# Side-chain substitutions in a nanobody against an MGMT family protein

The target was an MGMT family protein from Vibrionaceae, possibly a single domain of it. The site combined helical surfaces with an adjoining loop and both ends of the chain.

Target sequence: MKWNQLLDLLKSSLPLGSITTYGELSDHLFGHREGGQSVRSMLQAAVDSDFTNSRFTNRVIYTNGKVADVNGQIYQLEAEGIEIKDNRVDLSKVKLVTF

Starting nanobody (VHH): QVQLVESGGGMVQPGGSLRLSCAASGFVFSFYRMSWVRRAPGKGPEWVSTIAITPGGTNYADSVKGRFTISRDNAKNTLYLQMNSLKPEDTALYYCAATLKKGLPDHWGQGTQVTVSS

Computed backbone of the complex, before any changes:
Amino acid sequence: MKWNQLLDLLKSSLPLGSITTYGELSDHLFGHREGGQSVRSMLQAAVDSDFTNSRFTNRVIYTNGKVADVNGQIYQLEAEGIEIKDNRVDLSKVKLVTF
Amino acid sequence: QVQLVESGGGMVQPGGSLRLSCAASGFVFSFYRMSWVRRAPGKGPEWVSTIAITPGGTNYADSVKGRFTISRDNAKNTLYLQMNSLKPEDTALYYCAATLKKGLPDHWGQGTQVTVSS
Repeated sequence: MKWNQLLDLLKSSLPLGSITTYGELSDHLFGHREGGQSVRSMLQAAVDSDFTNSRFTNRVIYTNGKVADVNGQIYQLEAEGIEIKDNRVDLSKVKLVTF
Repeated sequence: QVQLVESGGGMVQPGGSLRLSCAASGFVFSFYRMSWVRRAPGKGPEWVSTIAITPGGTNYADSVKGRFTISRDNAKNTLYLQMNSLKPEDTALYYCAATLKKGLPDHWGQGTQVTVSS
């Protein structure tokens, strides 16, 4: 799986104001939830290629709701209407896309 | 228009083999988890196998583990099921299904009949 295919999936599946998690993407991509590091590496490759791709990759957070705040992620998610407290999103209060 | 078209079904003796194919069109095949689901006469649907969007992410029902192999070719938009060591209880209509988001499949095929009988 190349990062551009993952990016295309995010563009088609994650509208503004929605989020998903590394665990959901790992399960969808690989059939198990232990591939989060591979997912994270592909998302970073997309951003390294073109920083504007962060608009889509910033909608991916940790499975427990934690936000790492790289690439302007917190600023963007708050601007999209997602409440973040102590670097964490309450997954029960957001539009969570599951695969 | 979306299509999933199964083929490769037929009649086979116990212990025989069949390979099912499912040709997909009208949607982005590589975004979808693909599944085989079967319906035996007089029974409800039974999940057989699922493959993630990458070819290595496979899962099987206990009743078919070690006998059936699911695979996909994203370049050809095709899903496969290799069925070995077939048993009479594998007799069913086999459906191909495509799922993007968690929940019920978004797309279904018409099914292909597999009959295992002496």

All structures and effects on binding described here were judged from computational predictions, and none was measured. Numbering runs sequentially along each chain, with no antibody scheme applied.

In the starting nanobody, F31 of CDR1 lay against target D8 and L9, while its backbone and binder R33 hydrogen-bonded to target H28. CDR2 residues A52, I53 and T54 covered target M1 and H28 through F30. In CDR3, L100, K101 and K102 met the target's tail, V97 through F99.

## T54V, K101F and K102R

Binder T54 touched target M1 and F30 and hydrogen-bonded to L29. Binder K101 rested on target V97, and K102 on T98 and F99. With all three replaced, predicted binding improved, and this variant became the running best.

V54 kept the backbone bond to target L29, F101 spread across target S13, V97 and F99, and R102 formed a salt bridge with target E24 despite the nearby positive charge of target R33. Broader packing and charge pairing probably contributed, though no substitution was isolated.

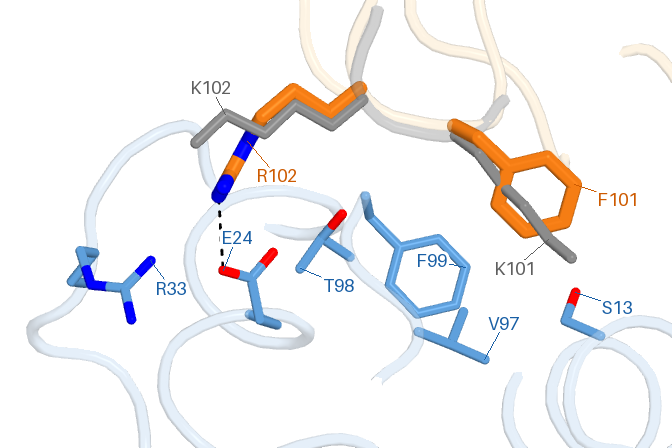
K102R and K101F are shown near target S13, E24, R33 and V97 through F99, with old side chains gray, new ones orange and target residues blue. In every panel, a dashed line is a polar contact in that particular model; some don't hold up in repeat predictions, and the text doesn't count them.

## R33S, A52S and I53R

Binder R33 hydrogen-bonded to target H28, while A52 sat against target F30 and I53 against M1, H28 and L29. The variant was a far poorer predicted binder and could not be placed reliably. Losing a hydrogen bond or pushing charge into a largely nonpolar patch could each explain this.

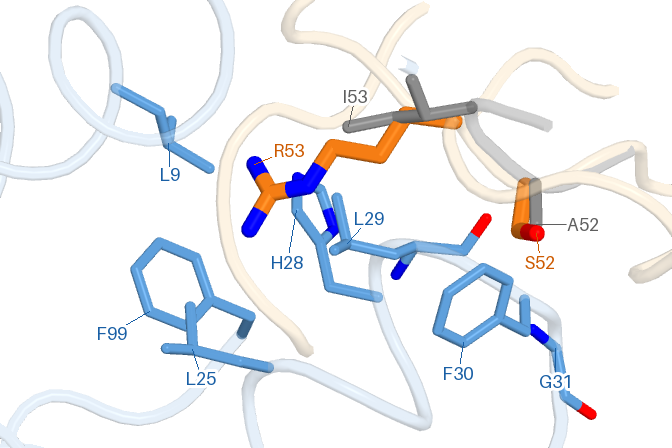
I53R and A52S are overlaid on the earlier pose, near target H28, L29 and F30.

## R102Y

Tyrosine replaced the binder arginine that paired with target E24. Predicted binding fell sharply, and no dependable arrangement emerged. A neutral ring cannot form that salt bridge, which was the likely cost.

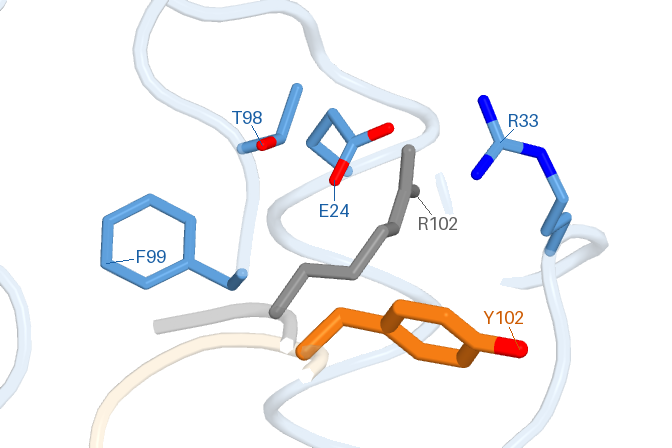
R102Y is superimposed on the earlier pose beside target E24, R33, T98 and F99.

## S30R, G57R and F101V

Binder S30 and G57 only grazed target M1 and F30, respectively, whereas F101 covered target S13, V97 and F99. This combination underperformed badly in silico, leaving its placement uncertain. Valine may have been too small to span that surface, but either arginine could also have interfered.

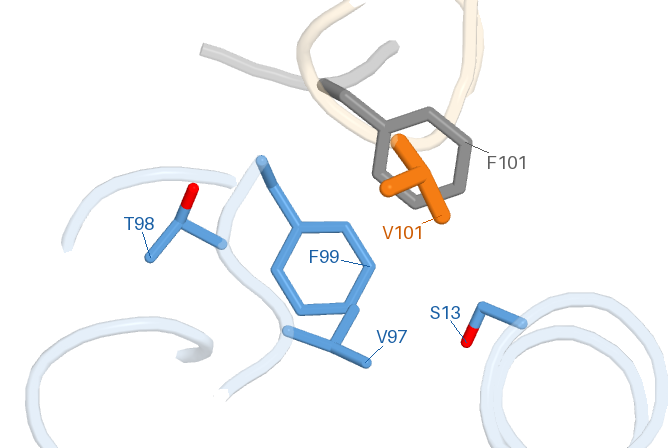
F101V is shown with target S13, V97, T98 and F99.

## L100T

Binder L100, which leaned on the ring of target F99, became threonine. The substitution was expected to hurt greatly. No trustworthy complex resulted, but a shorter, more polar side chain would plausibly make a poor partner for that ring.

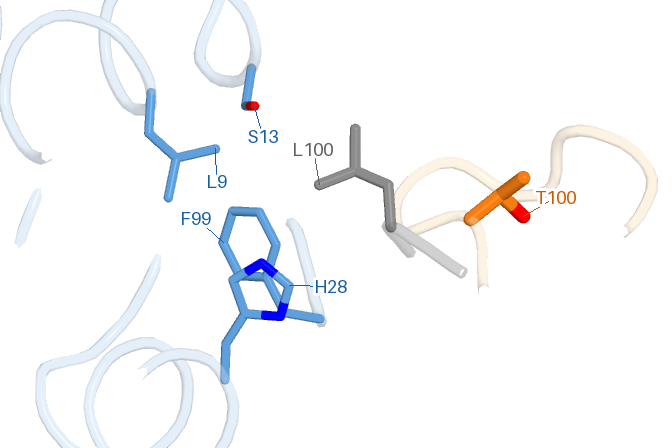
L100T is laid onto the earlier pose among target L9, S13, H28 and F99.

## F31L

Leucine replaced binder F31, whose ring lay against target D8 and L9. Predicted binding was essentially unchanged, and the running best kept phenylalanine.

L31 retained that packing and the backbone bond to target H28, suggesting that aromaticity was unnecessary. Nearby, the backbones of binder S30 and I53 gained bonds to target Q5, while I53 lost its contact with target M1 and its backbone bond to L29.

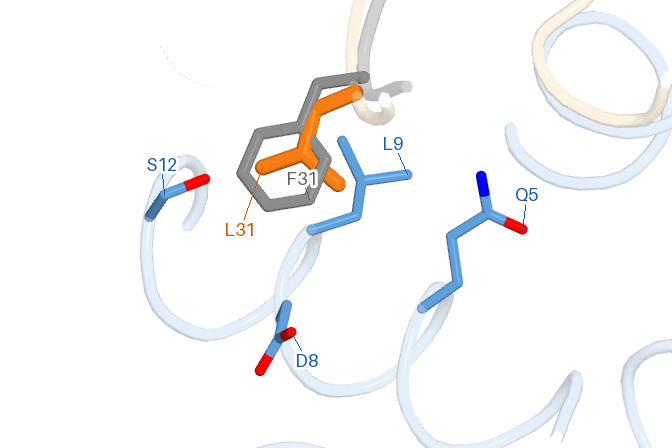
F31L appears beside target Q5, D8, L9 and S12.

## I53V and L100F

This variant shortened binder I53, which touched target M1, H28 and L29, and enlarged binder L100 beside target F99. It was expected to be a much weaker binder, and its position was unresolved. Phenylalanine may have crowded the leucine's space, although this pair alone could not assign blame.

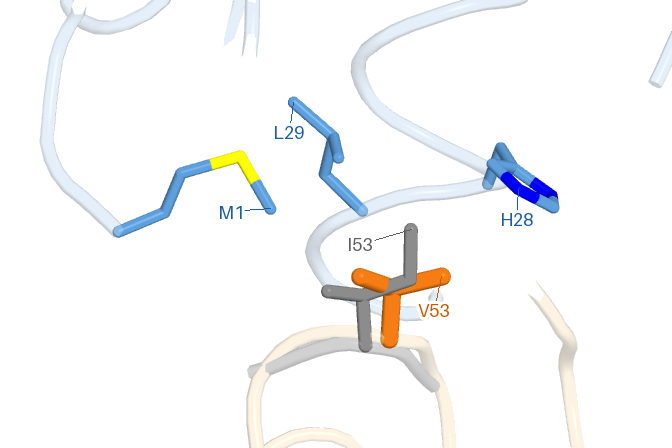
I53V is drawn with target M1, H28 and L29.

## R102E

Glutamate reversed the charge of binder R102, the partner of target E24. Predicted binding was severely reduced, with no reliable geometry. Repulsion from E24 was plausible, and together with tyrosine this suggested that the position favored positive charge.

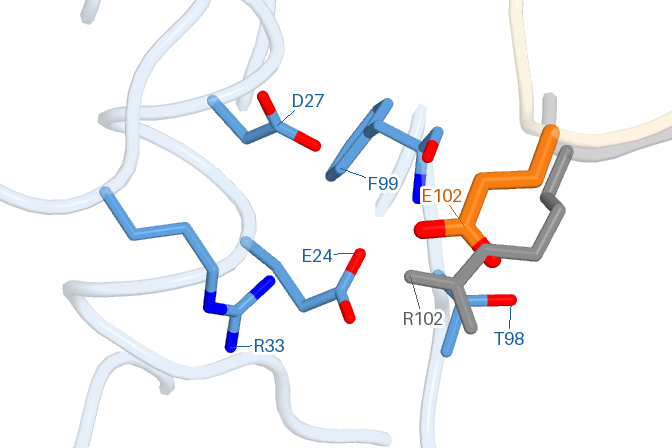
R102E is overlaid on the earlier pose near target E24, D27 and R33.

## I53V and G57S

Binder I53 contacted target M1, H28 and L29, and binder G57 brushed target F30. The variant performed about as well in silico as the running best and was not carried forward.

V53 touched the same residues without the backbone bond to target L29. S57 rested against target F30 and hydrogen-bonded to its backbone. Tolerance of valine here pointed to L100F as the likelier problem in the earlier pair.

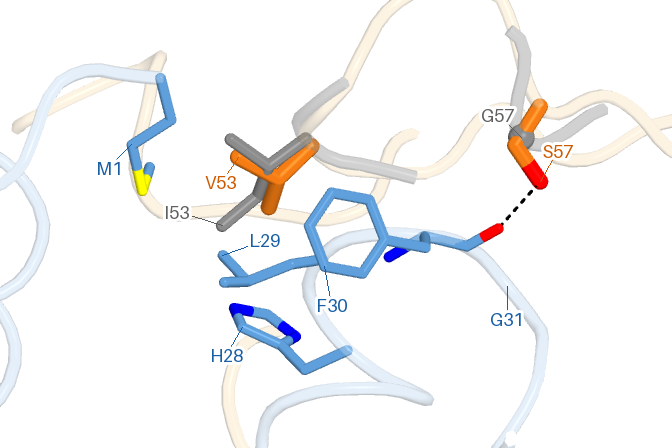
I53V and G57S are shown along target M1 and H28 through G31.

## N59S

Serine replaced binder N59, which only just reached target G31. Predicted binding stayed about level, so asparagine remained. S59 made no persistent contact, suggesting that the original one had contributed little.

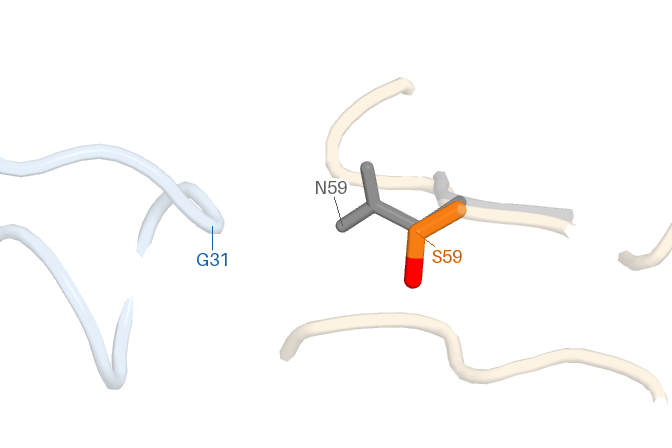
N59S is shown with target G31.

## F31Y and L100N

Binder F31, against target D8 and L9, gained a hydroxyl, and binder L100, against target F99, became asparagine. The result was a far poorer predicted binder with no well-defined placement. A polar residue at 100 echoed L100T, though the tyrosine could not be cleared.

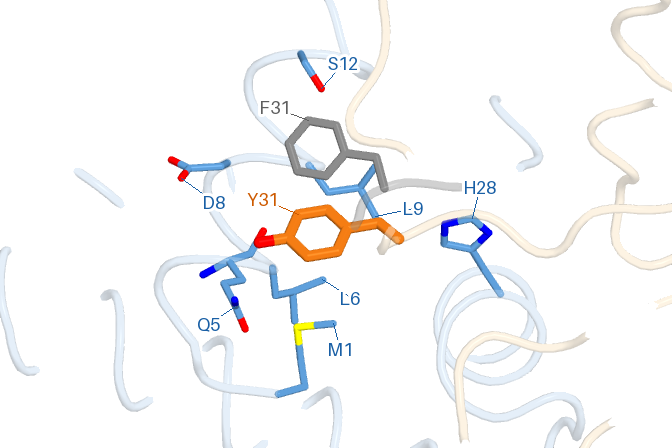
F31Y appears among target Q5, L6, D8, L9, S12 and H28.

## V54I and G57I

Isoleucine replaced both binder V54, which sat on target L29 and F30, and binder G57 at the edge of F30. The variant underperformed the running best in silico.

Both new side chains met target F30 and I54 reached target M1, but binder I53 lost its backbone bond to target L29. The added bulk may have shifted CDR2.

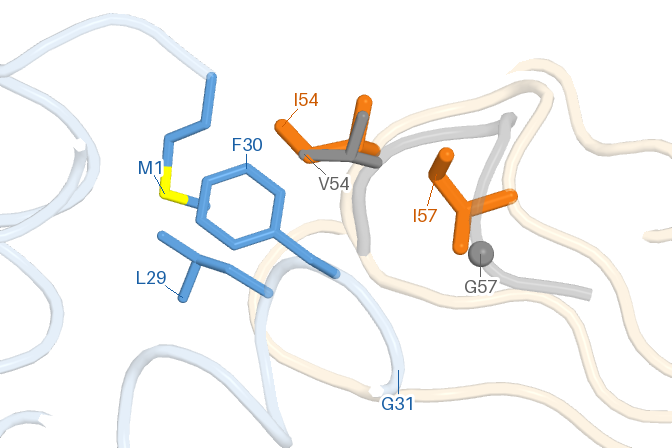
V54I and G57I are drawn near target M1, L29, F30 and G31.

## N59K

Binder N59, in marginal contact with target G31, became lysine. This was a better predicted binder and took over as the running best. K59 hydrogen-bonded to the backbone of target G31, perhaps because its longer side chain could bridge the gap.

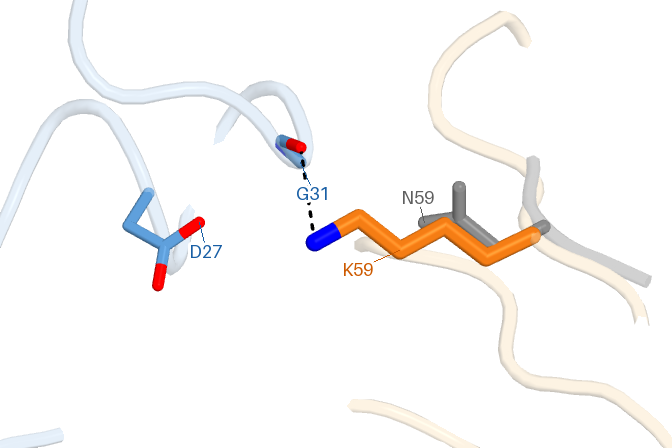
N59K is shown beside target D27 and G31.

## V28T and I53V

Binder V28 had no lasting target contact, while I53 lay against target M1, H28 and L29. Together the substitutions were expected to help, and both entered the running best.

T28 also made no steady contact. V53 gave up target M1, stayed against H28 and L29, and formed a backbone-to-backbone bond with H28. The smaller residue may have seated the loop better, but I53V had brought no gain alongside G57S, so the credit remained uncertain.

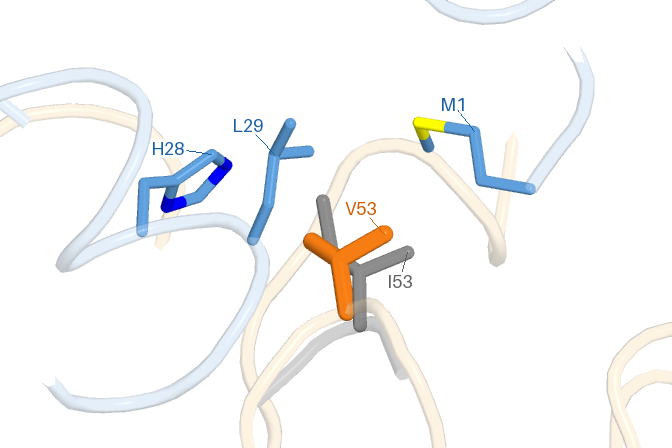
I53V appears next to target M1, H28 and L29.

## A52G and F101W

This variant removed the methyl of binder A52 from beside target F30 and enlarged binder F101 over target S13, V97 and F99. Predicted binding dropped steeply, and the complex became uncertain. Lost packing, a more flexible CDR2 or an oversized ring could each have been responsible.

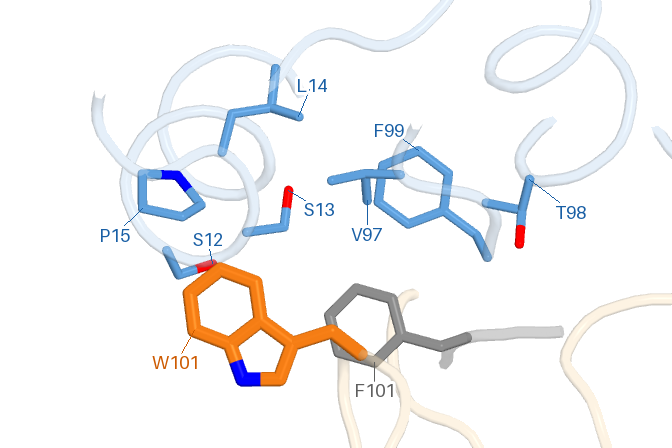
F101W is shown with target S12 through P15 and V97 through F99.

## G57L

Leucine replaced binder G57, which skimmed target F30. The variant was expected to bind much more weakly.

L57 did settle against F30, but binder V53 lost its backbone bond to target H28, and binder R102 lost contact with target F99. As in the isoleucine and arginine variants, a large residue here may have disturbed the wider fit.

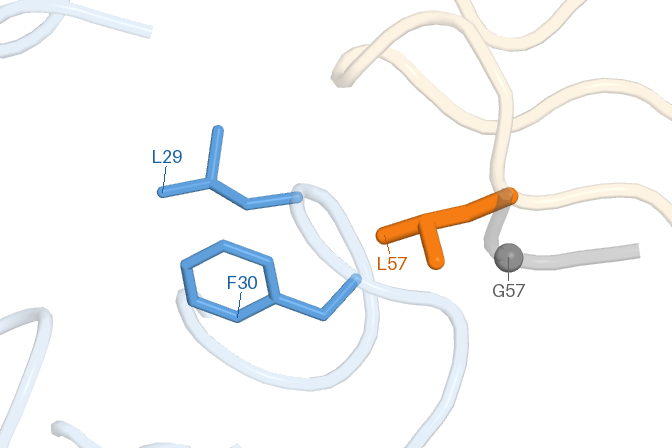
G57L is drawn beside target L29 and F30.

## L100V

Binder L100, the neighbor of target F99, was shortened to valine. The variant fell far behind in silico and had no convincing placement. Since valine is also nonpolar, leucine's reach and shape apparently mattered as well as its hydrophobicity.

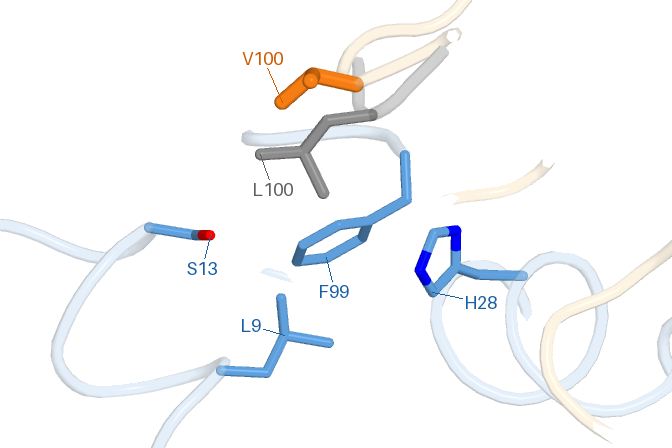
L100V appears among target L9, S13, H28 and F99.

## Y32A and L100Q

Binder Y32 lightly touched target H28, and binder L100 lay on target F99. Replacing both greatly reduced predicted binding and left the contacts unreadable. A polar amide at 100 fitted the earlier pattern, although removing the tyrosine ring may have added to the loss.

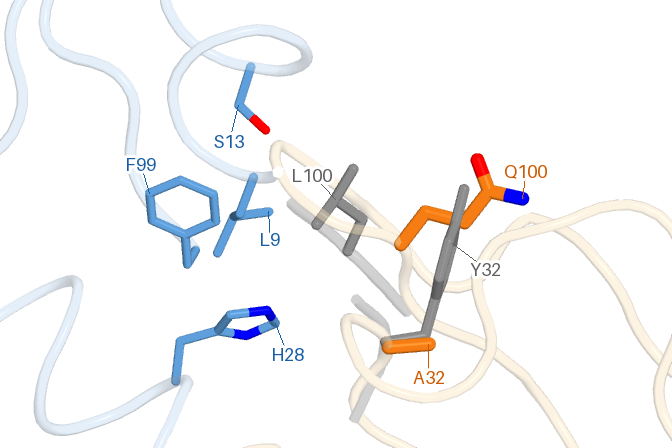
L100Q and Y32A are superimposed on the earlier pose near target L9, S13, H28 and F99.

## K59L

Leucine replaced binder K59, which by now only brushed target D27 and G31. Predicted binding hardly moved, and lysine was kept. L59 made no stable contact, so the hydrogen bond seen earlier did not fully explain the results at this position.

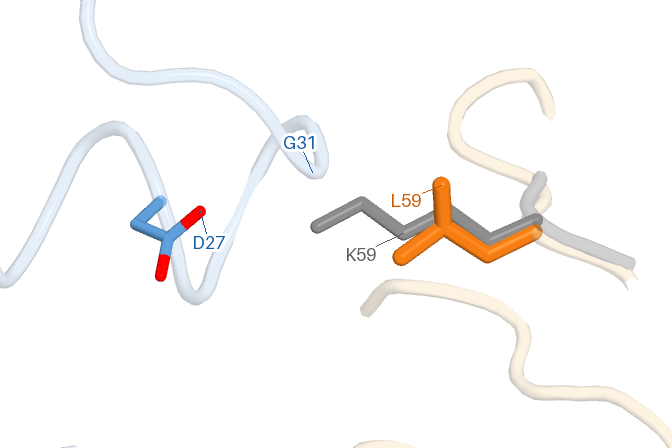
K59L is shown with target D27 and G31.

## The resulting nanobody

The overall best carried V28T, I53V, T54V, N59K, K101F and K102R. It was a far better predicted binder than the start, with an interface modelled at moderate confidence.

Final sequence: QVQLVESGGGMVQPGGSLRLSCAASGFTFSFYRMSWVRRAPGKGPEWVSTIAVVPGGTKYADSVKGRFTISRDNAKNTLYLQMNSLKPEDTALYYCAATLFRGLPDHWGQGTQVTVSS

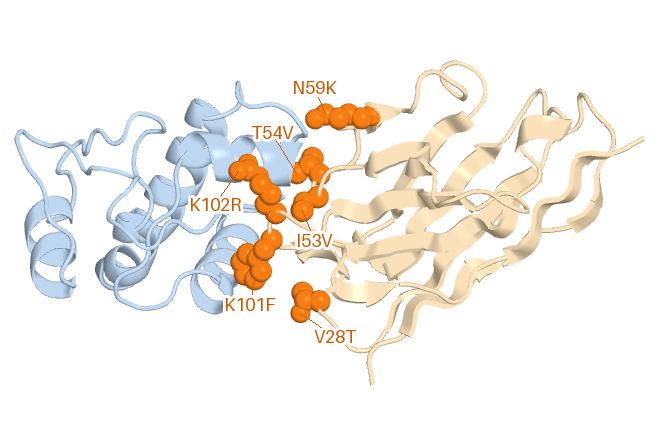
The whole final complex is shown with the target pale blue, the binder pale orange and side chains that differ from the start as orange spheres.

## What this target wants from a binder

In CDR3, the predictions favored leucine at 100 against target F99, phenylalanine at 101 across target S13, V97 and F99, and arginine at 102, paired with target E24 and backbone-bonded to T98. Single substitutions supported the choices at 100 and 102, whereas 101 changed only in combinations.

In CDR2, they favored compact nonpolar residues, A52, V53 and V54, along target H28 through F30, with backbone bonds to H28 and L29. In CDR1, phenylalanine or leucine at 31 suited target D8 and L9, and binder R33 supplied a hydrogen bond to target H28. Binder position 59 was more permissive, accepting lysine or leucine about equally.

The predictions argued against bulk at binder position 57, tyrosine or glutamate at 102, and every replacement tried for L100. Nonpolar side chains seemed to serve best when sized to leave the neighboring backbone bonds intact.